# Mutations in a nanobody designed against EngB

The target is the probable GTP-binding protein EngB from *Cytophaga hutchinsonii*.

Target sequence: MKMNAKFISSYDDYQKCPEITKPEYAFIGRSNVGKSSLINSLTGVKNLAMTSSKPGKTQLINLFTIEETWILADLPGYGFAKASQSSRIKWGRMVHDYLKNRTNLTTVFLLVDSRHEPMKSDLEQITWLASNGIPFSLIFTKIDKQSLTQTNKILASWTKVLSENWEELPKMFLTSSESGKGTEELLTYIDEINKQIAN

Starting nanobody, numbered sequentially along the chain: QVQLQESGGGLVQAGGSLRLSCAASGSTLFIKGMGWYRQAPGKEREFVAGIDSFLGTDYADSVKGRFTISRDNDTVYLQMNSLKPEDTAVYYCAAERLRMRRGPSLKTYWGQGTQVTVSS

All structures here are predicted, and the binding outcomes are computed from them rather than measured.

## Round 1

Isoleucine in place of Phe54, in CDR2, is predicted to leave the nanobody less able to bind. Phenylalanine lies against target Trp91, His96, Glu124, Gln125 and Trp128. Isoleucine loses Trp91 and Gln125, and binder Leu29 and Leu55 lose their contacts too, although others form elsewhere. This aromatic patch seems to prefer a ring. The starting design remains the parent.

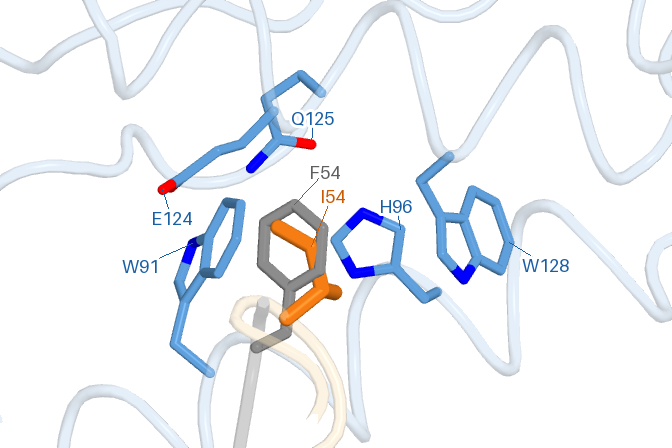
Isoleucine (orange) replaces Phe54 (gray) beside target Trp91, His96, Glu124, Gln125 and Trp128 (blue). These views use one predicted model apiece and draw its polar contacts as dashes; the description keeps to bonds found in a majority of the models.

## Round 2

With asparagine in place of Leu29, in CDR1, the variant is a stronger predicted binder and becomes the parent. Both side chains rest against target Leu123, so the contacts do not explain the gain. A polar amide may simply suit the surroundings better.

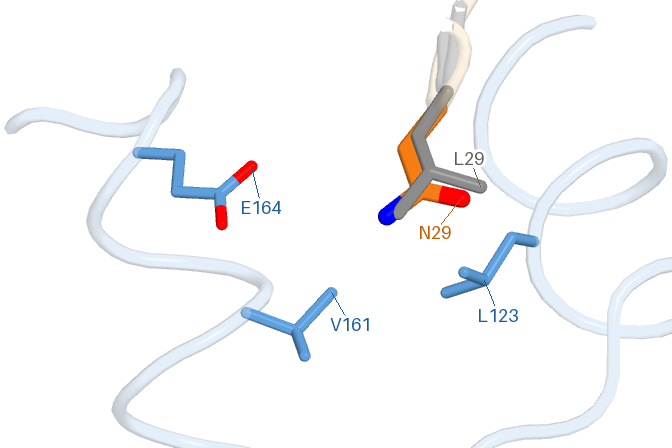
Asparagine replaces Leu29 near target Leu123, Val161 and Glu164.

## Round 3

Methionine in place of Leu55 (CDR2) and proline in place of Leu98 (CDR3) give a variant expected to associate far less readily than the parent. It cannot be placed reliably on the target. In the parent, Leu55 meets target Gln85 and Ile89, while Leu98 meets target Thr127 and Ser131 and makes a backbone hydrogen bond to Asn165. Proline, rigid and lacking an amide hydrogen, could disrupt that arrangement, but neither mutation is tested alone.

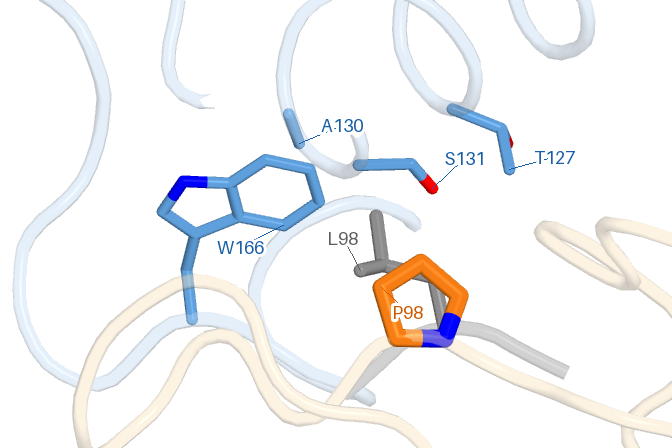
Proline replaces Leu98 near target Thr127, Ala130, Ser131 and Trp166.

## Round 4

Arginine in place of Lys32, in CDR1, is predicted to leave the nanobody just as able to bind. Either long, positively charged side chain reaches target Ser131, consistent with a conservative exchange. The parent keeps lysine.

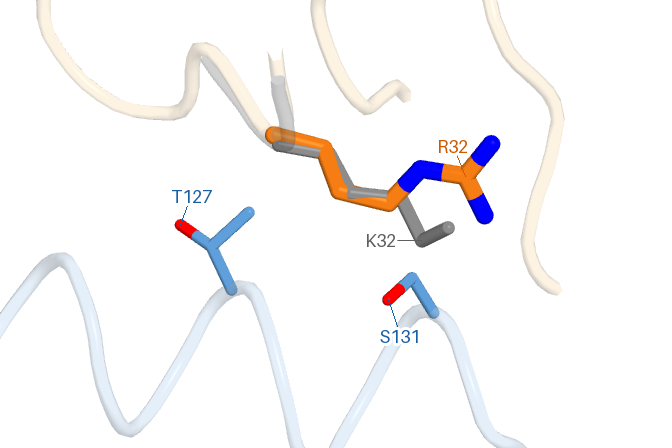
Arginine replaces Lys32 beside target Thr127 and Ser131.

## Round 5

With asparagine in place of Phe30 (CDR1) and serine in place of Arg97 (CDR3), the variant is computed to be a far weaker binder than the parent. Asn30 hydrogen-bonds to target Asn165 but gives up the ring's hydrophobic contacts with target Leu123, Val161 and Leu162. Ser97 loses arginine's hydrogen bond to Asn165. Either loss could contribute.

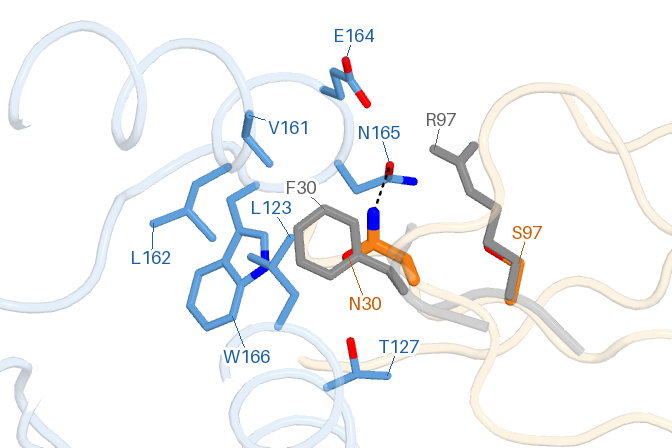
Asparagine replaces Phe30 and serine replaces Arg97 near target Leu123, Val161, Leu162 and Asn165.

## Round 6

Tryptophan in place of Phe54, together with isoleucine in place of Leu98, is expected to make association less favorable. The larger ring keeps phenylalanine's partners and adds target Tyr78 and Arg88, while Ile98 preserves leucine's contacts. The contacts therefore do not account for the decline, which cannot be assigned to either mutation.

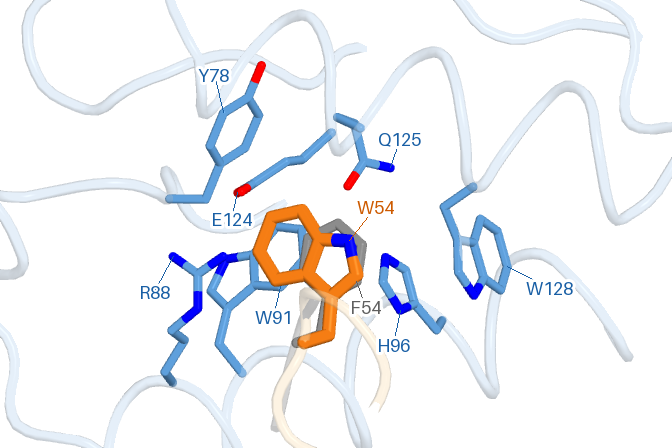
Tryptophan replaces Phe54 among target Tyr78, Arg88, Trp91, His96 and Trp128.

## Round 7

Tyrosine in place of Leu55 and glutamine in place of Met100 (CDR3) are predicted to leave the nanobody less able to bind. Tyr55 adds target Arg88 to leucine's partners, and binder Lys32 and Leu98 also gain interactions. However, Gln100 only grazes target Asn165, whereas methionine lies against target Ala130 and Trp166 and pairs its backbone with those of Asn165 and Glu167. Losing this anchor plausibly outweighs the gains, though the mutations are not separated.

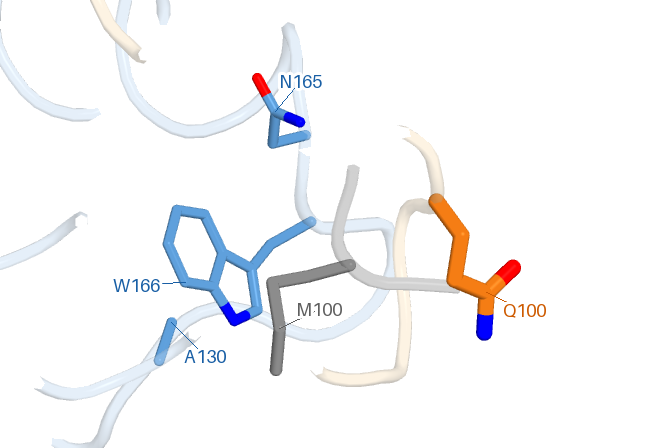
Glutamine replaces Met100 near target Ala130, Asn165 and Trp166.

## Round 8

The variant with valine in place of Leu98 is a weaker predicted binder than the parent. Contacts with target Thr127 and Ser131 persist, as does the backbone hydrogen bond to Asn165, leaving no obvious cause. A shorter side chain that branches next to the backbone may fit less snugly.

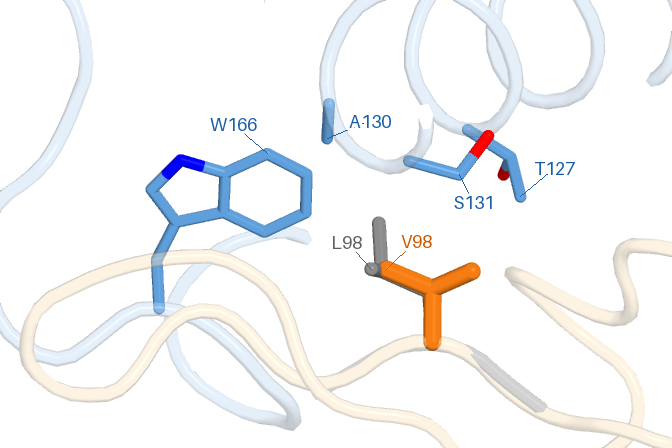
Valine replaces Leu98 beside target Thr127, Ala130, Ser131 and Trp166.

## Round 9

With alanine in place of Ser53 (CDR2) and glycine in place of Arg102 (CDR3), the nanobody is expected to associate more readily, and both mutations enter the parent. Ala53 keeps serine's contact with target Glu124 and adds a backbone hydrogen bond to target Arg88. Binder position 102 only skims target Glu167 before and after. The new bond or a more flexible CDR3 may help, but their effects are not isolated.

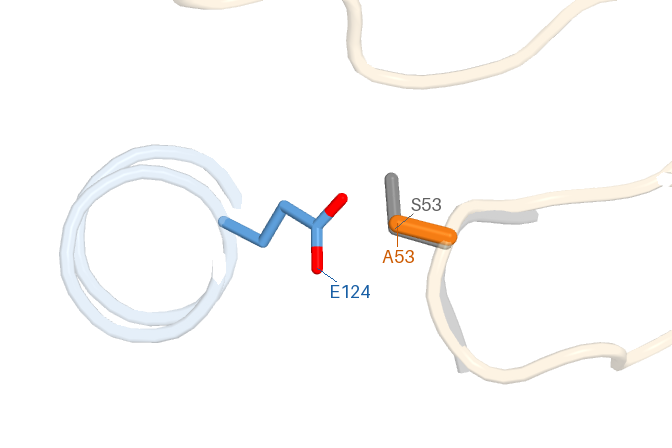
Alanine replaces Ser53 next to target Glu124.

## Round 10

Serine in place of Phe30 and leucine in place of Pro104 (CDR3) are predicted to leave the nanobody far less able to bind. No dependable bound arrangement emerges. In the parent, Phe30 nestles among target Leu123, Val161, Leu162, Asn165 and Trp166, while Pro104 merely brushes target Ala130 and Ser131. Removing the ring is the likelier cause, although replacing proline could also reshape CDR3.

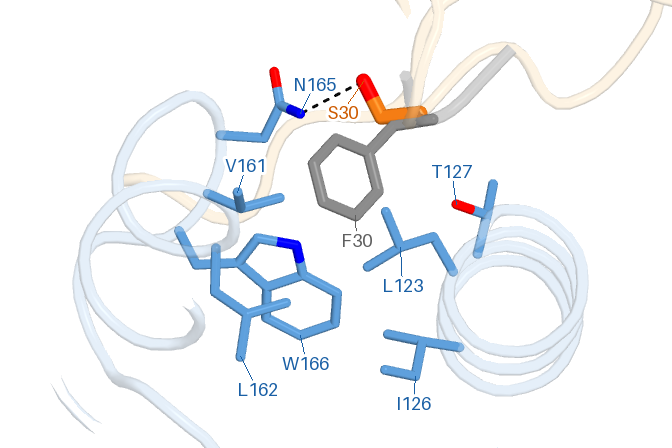
Serine replaces Phe30 among target Leu123, Val161, Leu162 and Trp166.

## Round 11

With leucine in place of Arg97, the variant is computed to be about equivalent to the parent and is not carried forward. Arginine's salt bridge to target Glu164 and hydrogen bond to target Asn165 disappear. Binder Asn29 gains a hydrogen bond to Glu164, which may compensate.

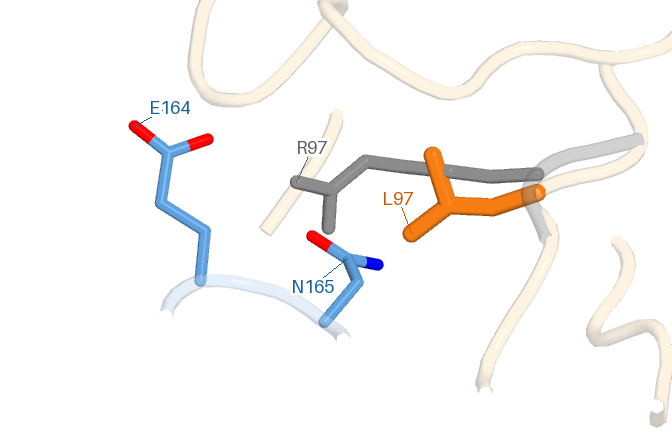
Leucine replaces Arg97 beside target Glu164 and Asn165.

## Round 12

Glycine in place of Phe30 gives a variant expected to associate far less readily than the parent. Its position on the target is uncertain. Glycine has no side chain to cover target Leu123, Val161, Leu162 and Trp166, and it may also loosen CDR1. Here, replacing Phe30 is enough by itself to cause a large predicted loss.

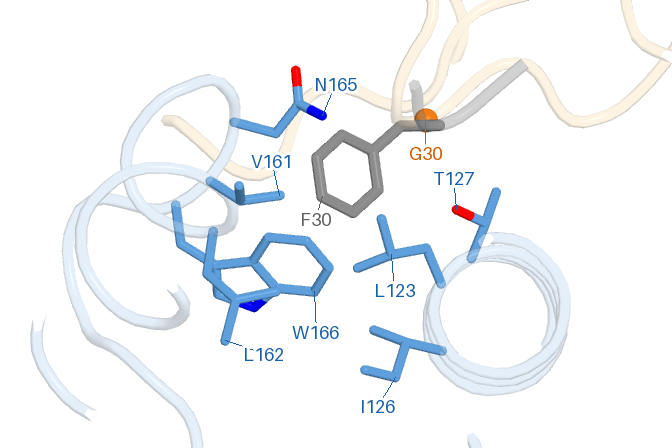
Glycine replaces Phe30 near target Leu123, Val161, Leu162 and Trp166.

## Round 13

Tyrosine in place of Leu98 is predicted to leave the nanobody far less able to bind. Tyrosine trades contact with target Trp166 for Ala130. Binder Met100 loses its own contact with Ala130 and its backbone bond to target Glu167, while binder Arg101 gains bonds to the target backbone at Ser163 and Asn165. The bulky ring appears to crowd Met100 and shift the loop.

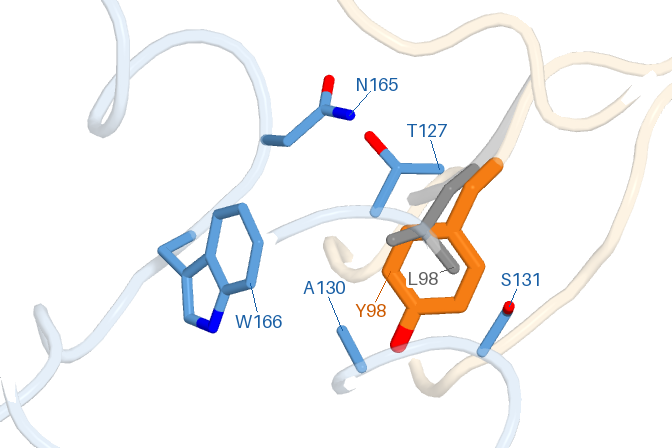
Tyrosine replaces Leu98 among target Thr127, Ala130, Ser131, Asn165 and Trp166.

## Round 14

The variant with histidine in place of Phe30 is a far weaker predicted binder than the parent. Its modelled placement is too uncertain to define new contacts. Histidine is aromatic but smaller and more polar, suggesting that the patch around target Leu123 and Leu162 needs hydrophobic bulk and that a ring alone is insufficient.

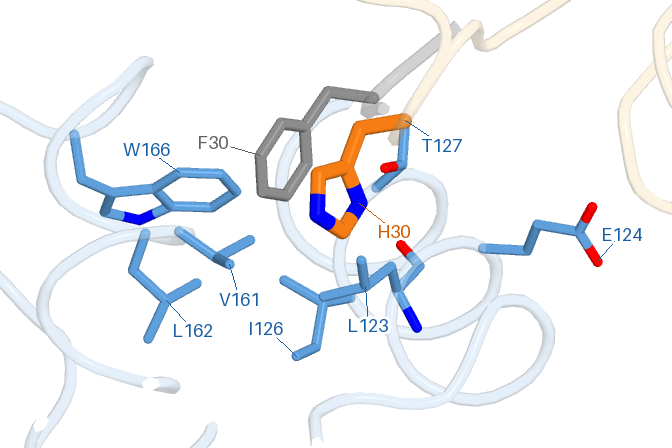
Histidine replaces Phe30, overlaid on the parent's pose, near target Leu123, Val161, Leu162 and Trp166.

## Round 15

With histidine in place of Arg101, in CDR3, the nanobody is expected to associate about as readily as the parent. Histidine settles against target Glu167, which arginine scarcely reaches, and the backbone of binder Gly102 hydrogen-bonds to the same residue. These additions bring no evident advantage, and arginine stays.

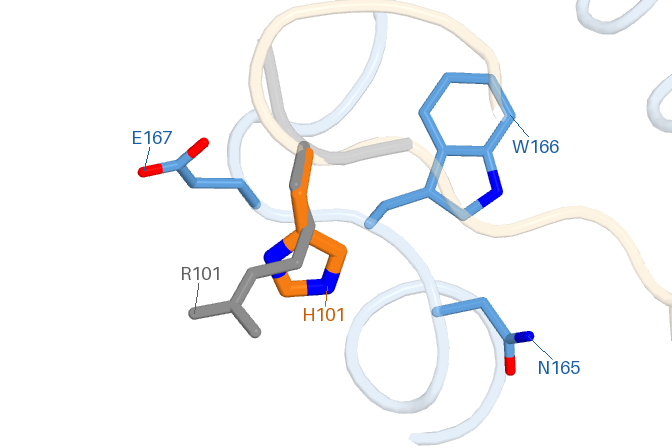
Histidine replaces Arg101 beside target Asn165, Trp166 and Glu167.

## Round 16

Leucine in place of Arg99, in CDR3, is predicted to leave binding essentially unchanged. Leucine makes fuller contact with target Asn165 than arginine does, but neither that contact nor the lost charge seems decisive. The parent is retained.

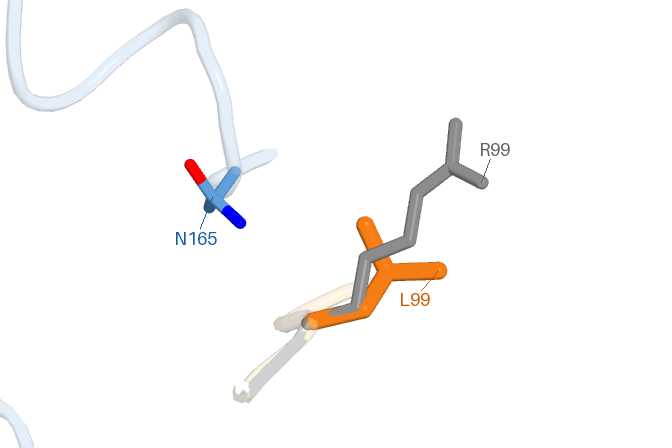
Leucine replaces Arg99 next to target Asn165.

## Round 17

With glutamine in place of Arg97, the variant is computed to be a stronger binder and becomes the parent. Glutamine keeps the hydrogen bond to target Asn165 but loses the salt bridge to Glu164, and binder Leu98 loses contact with target Trp166. The contacts alone do not explain the gain. Since leucine is also tolerated, the charge appears dispensable, and a neutral amide may supply the hydrogen bond at a lower desolvation cost.

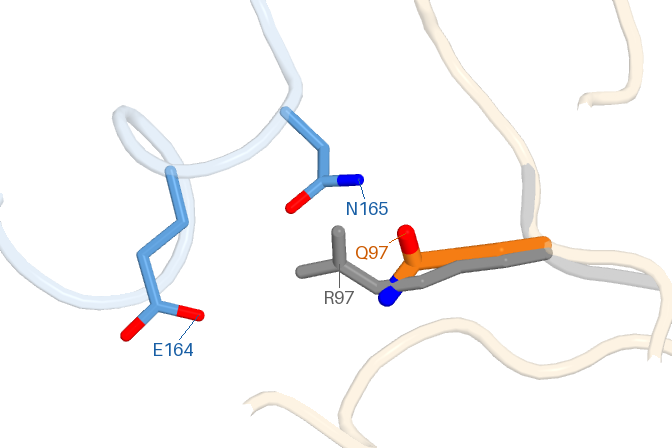
Glutamine replaces Arg97 beside target Glu164 and Asn165.

## Round 18

Serine in place of Asn29 and threonine in place of Ser105 (CDR3) give a variant expected to associate less readily than the parent. Asparagine rests against target Leu123, whereas the shorter serine makes only glancing contact with target Leu123, Val161 and Glu164. Binder position 105 has no persistent target partner in either form, which points to position 29 without isolating it.

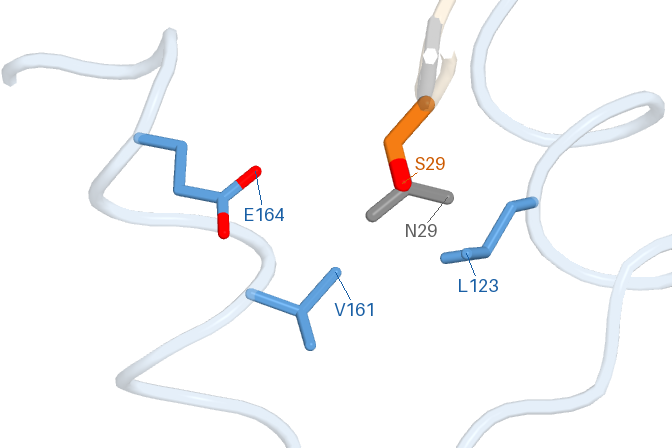
Serine replaces Asn29 near target Leu123, Val161 and Glu164.

## Final design and target preferences

The best design comes from round 17 and carries Asn29, Ala53, Gln97 and Gly102. It is predicted to bind far better than the starting nanobody, with a confidently modelled interface.

Final sequence: QVQLQESGGGLVQAGGSLRLSCAASGSTNFIKGMGWYRQAPGKEREFVAGIDAFLGTDYADSVKGRFTISRDNDTVYLQMNSLKPEDTAVYYCAAEQLRMRGGPSLKTYWGQGTQVTVSS

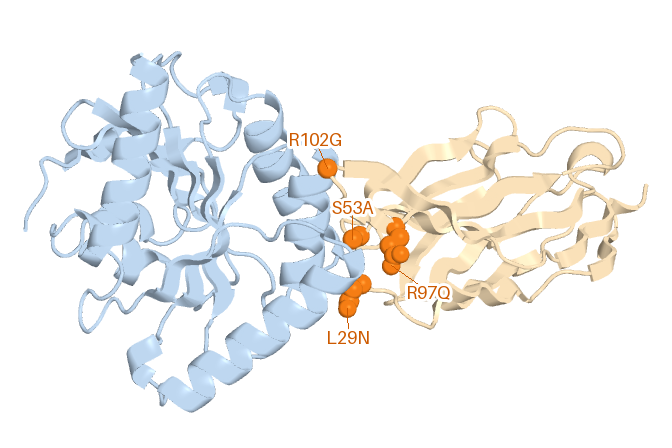
The final complex shows the target in pale blue and the nanobody in pale orange, with mutated side chains as orange spheres.

The predictions favor a hydrophobic anchor in each binder loop. Phe30 covers target Leu123, Val161, Leu162 and Trp166, and Phe54 meets target Trp91, His96 and Trp128. In CDR3, Leu98 fits against target Thr127 and Ser131 and Met100 against target Ala130 and Trp166, while the loop's backbone bonds to target Asn165 and Glu167. Binder Asp74 retains a framework salt bridge to target Lys120.

Around these anchors, the predictions favor neutral amides at binder positions 29 and 97, and Ala53 together with Gly102. Positions 32, 99 and 101 tolerate the exchanges tried. The changes they disfavor are small or polar residues at 30, isoleucine at 54, valine or tyrosine at 98 and, less certainly, proline at 98 or glutamine at 100.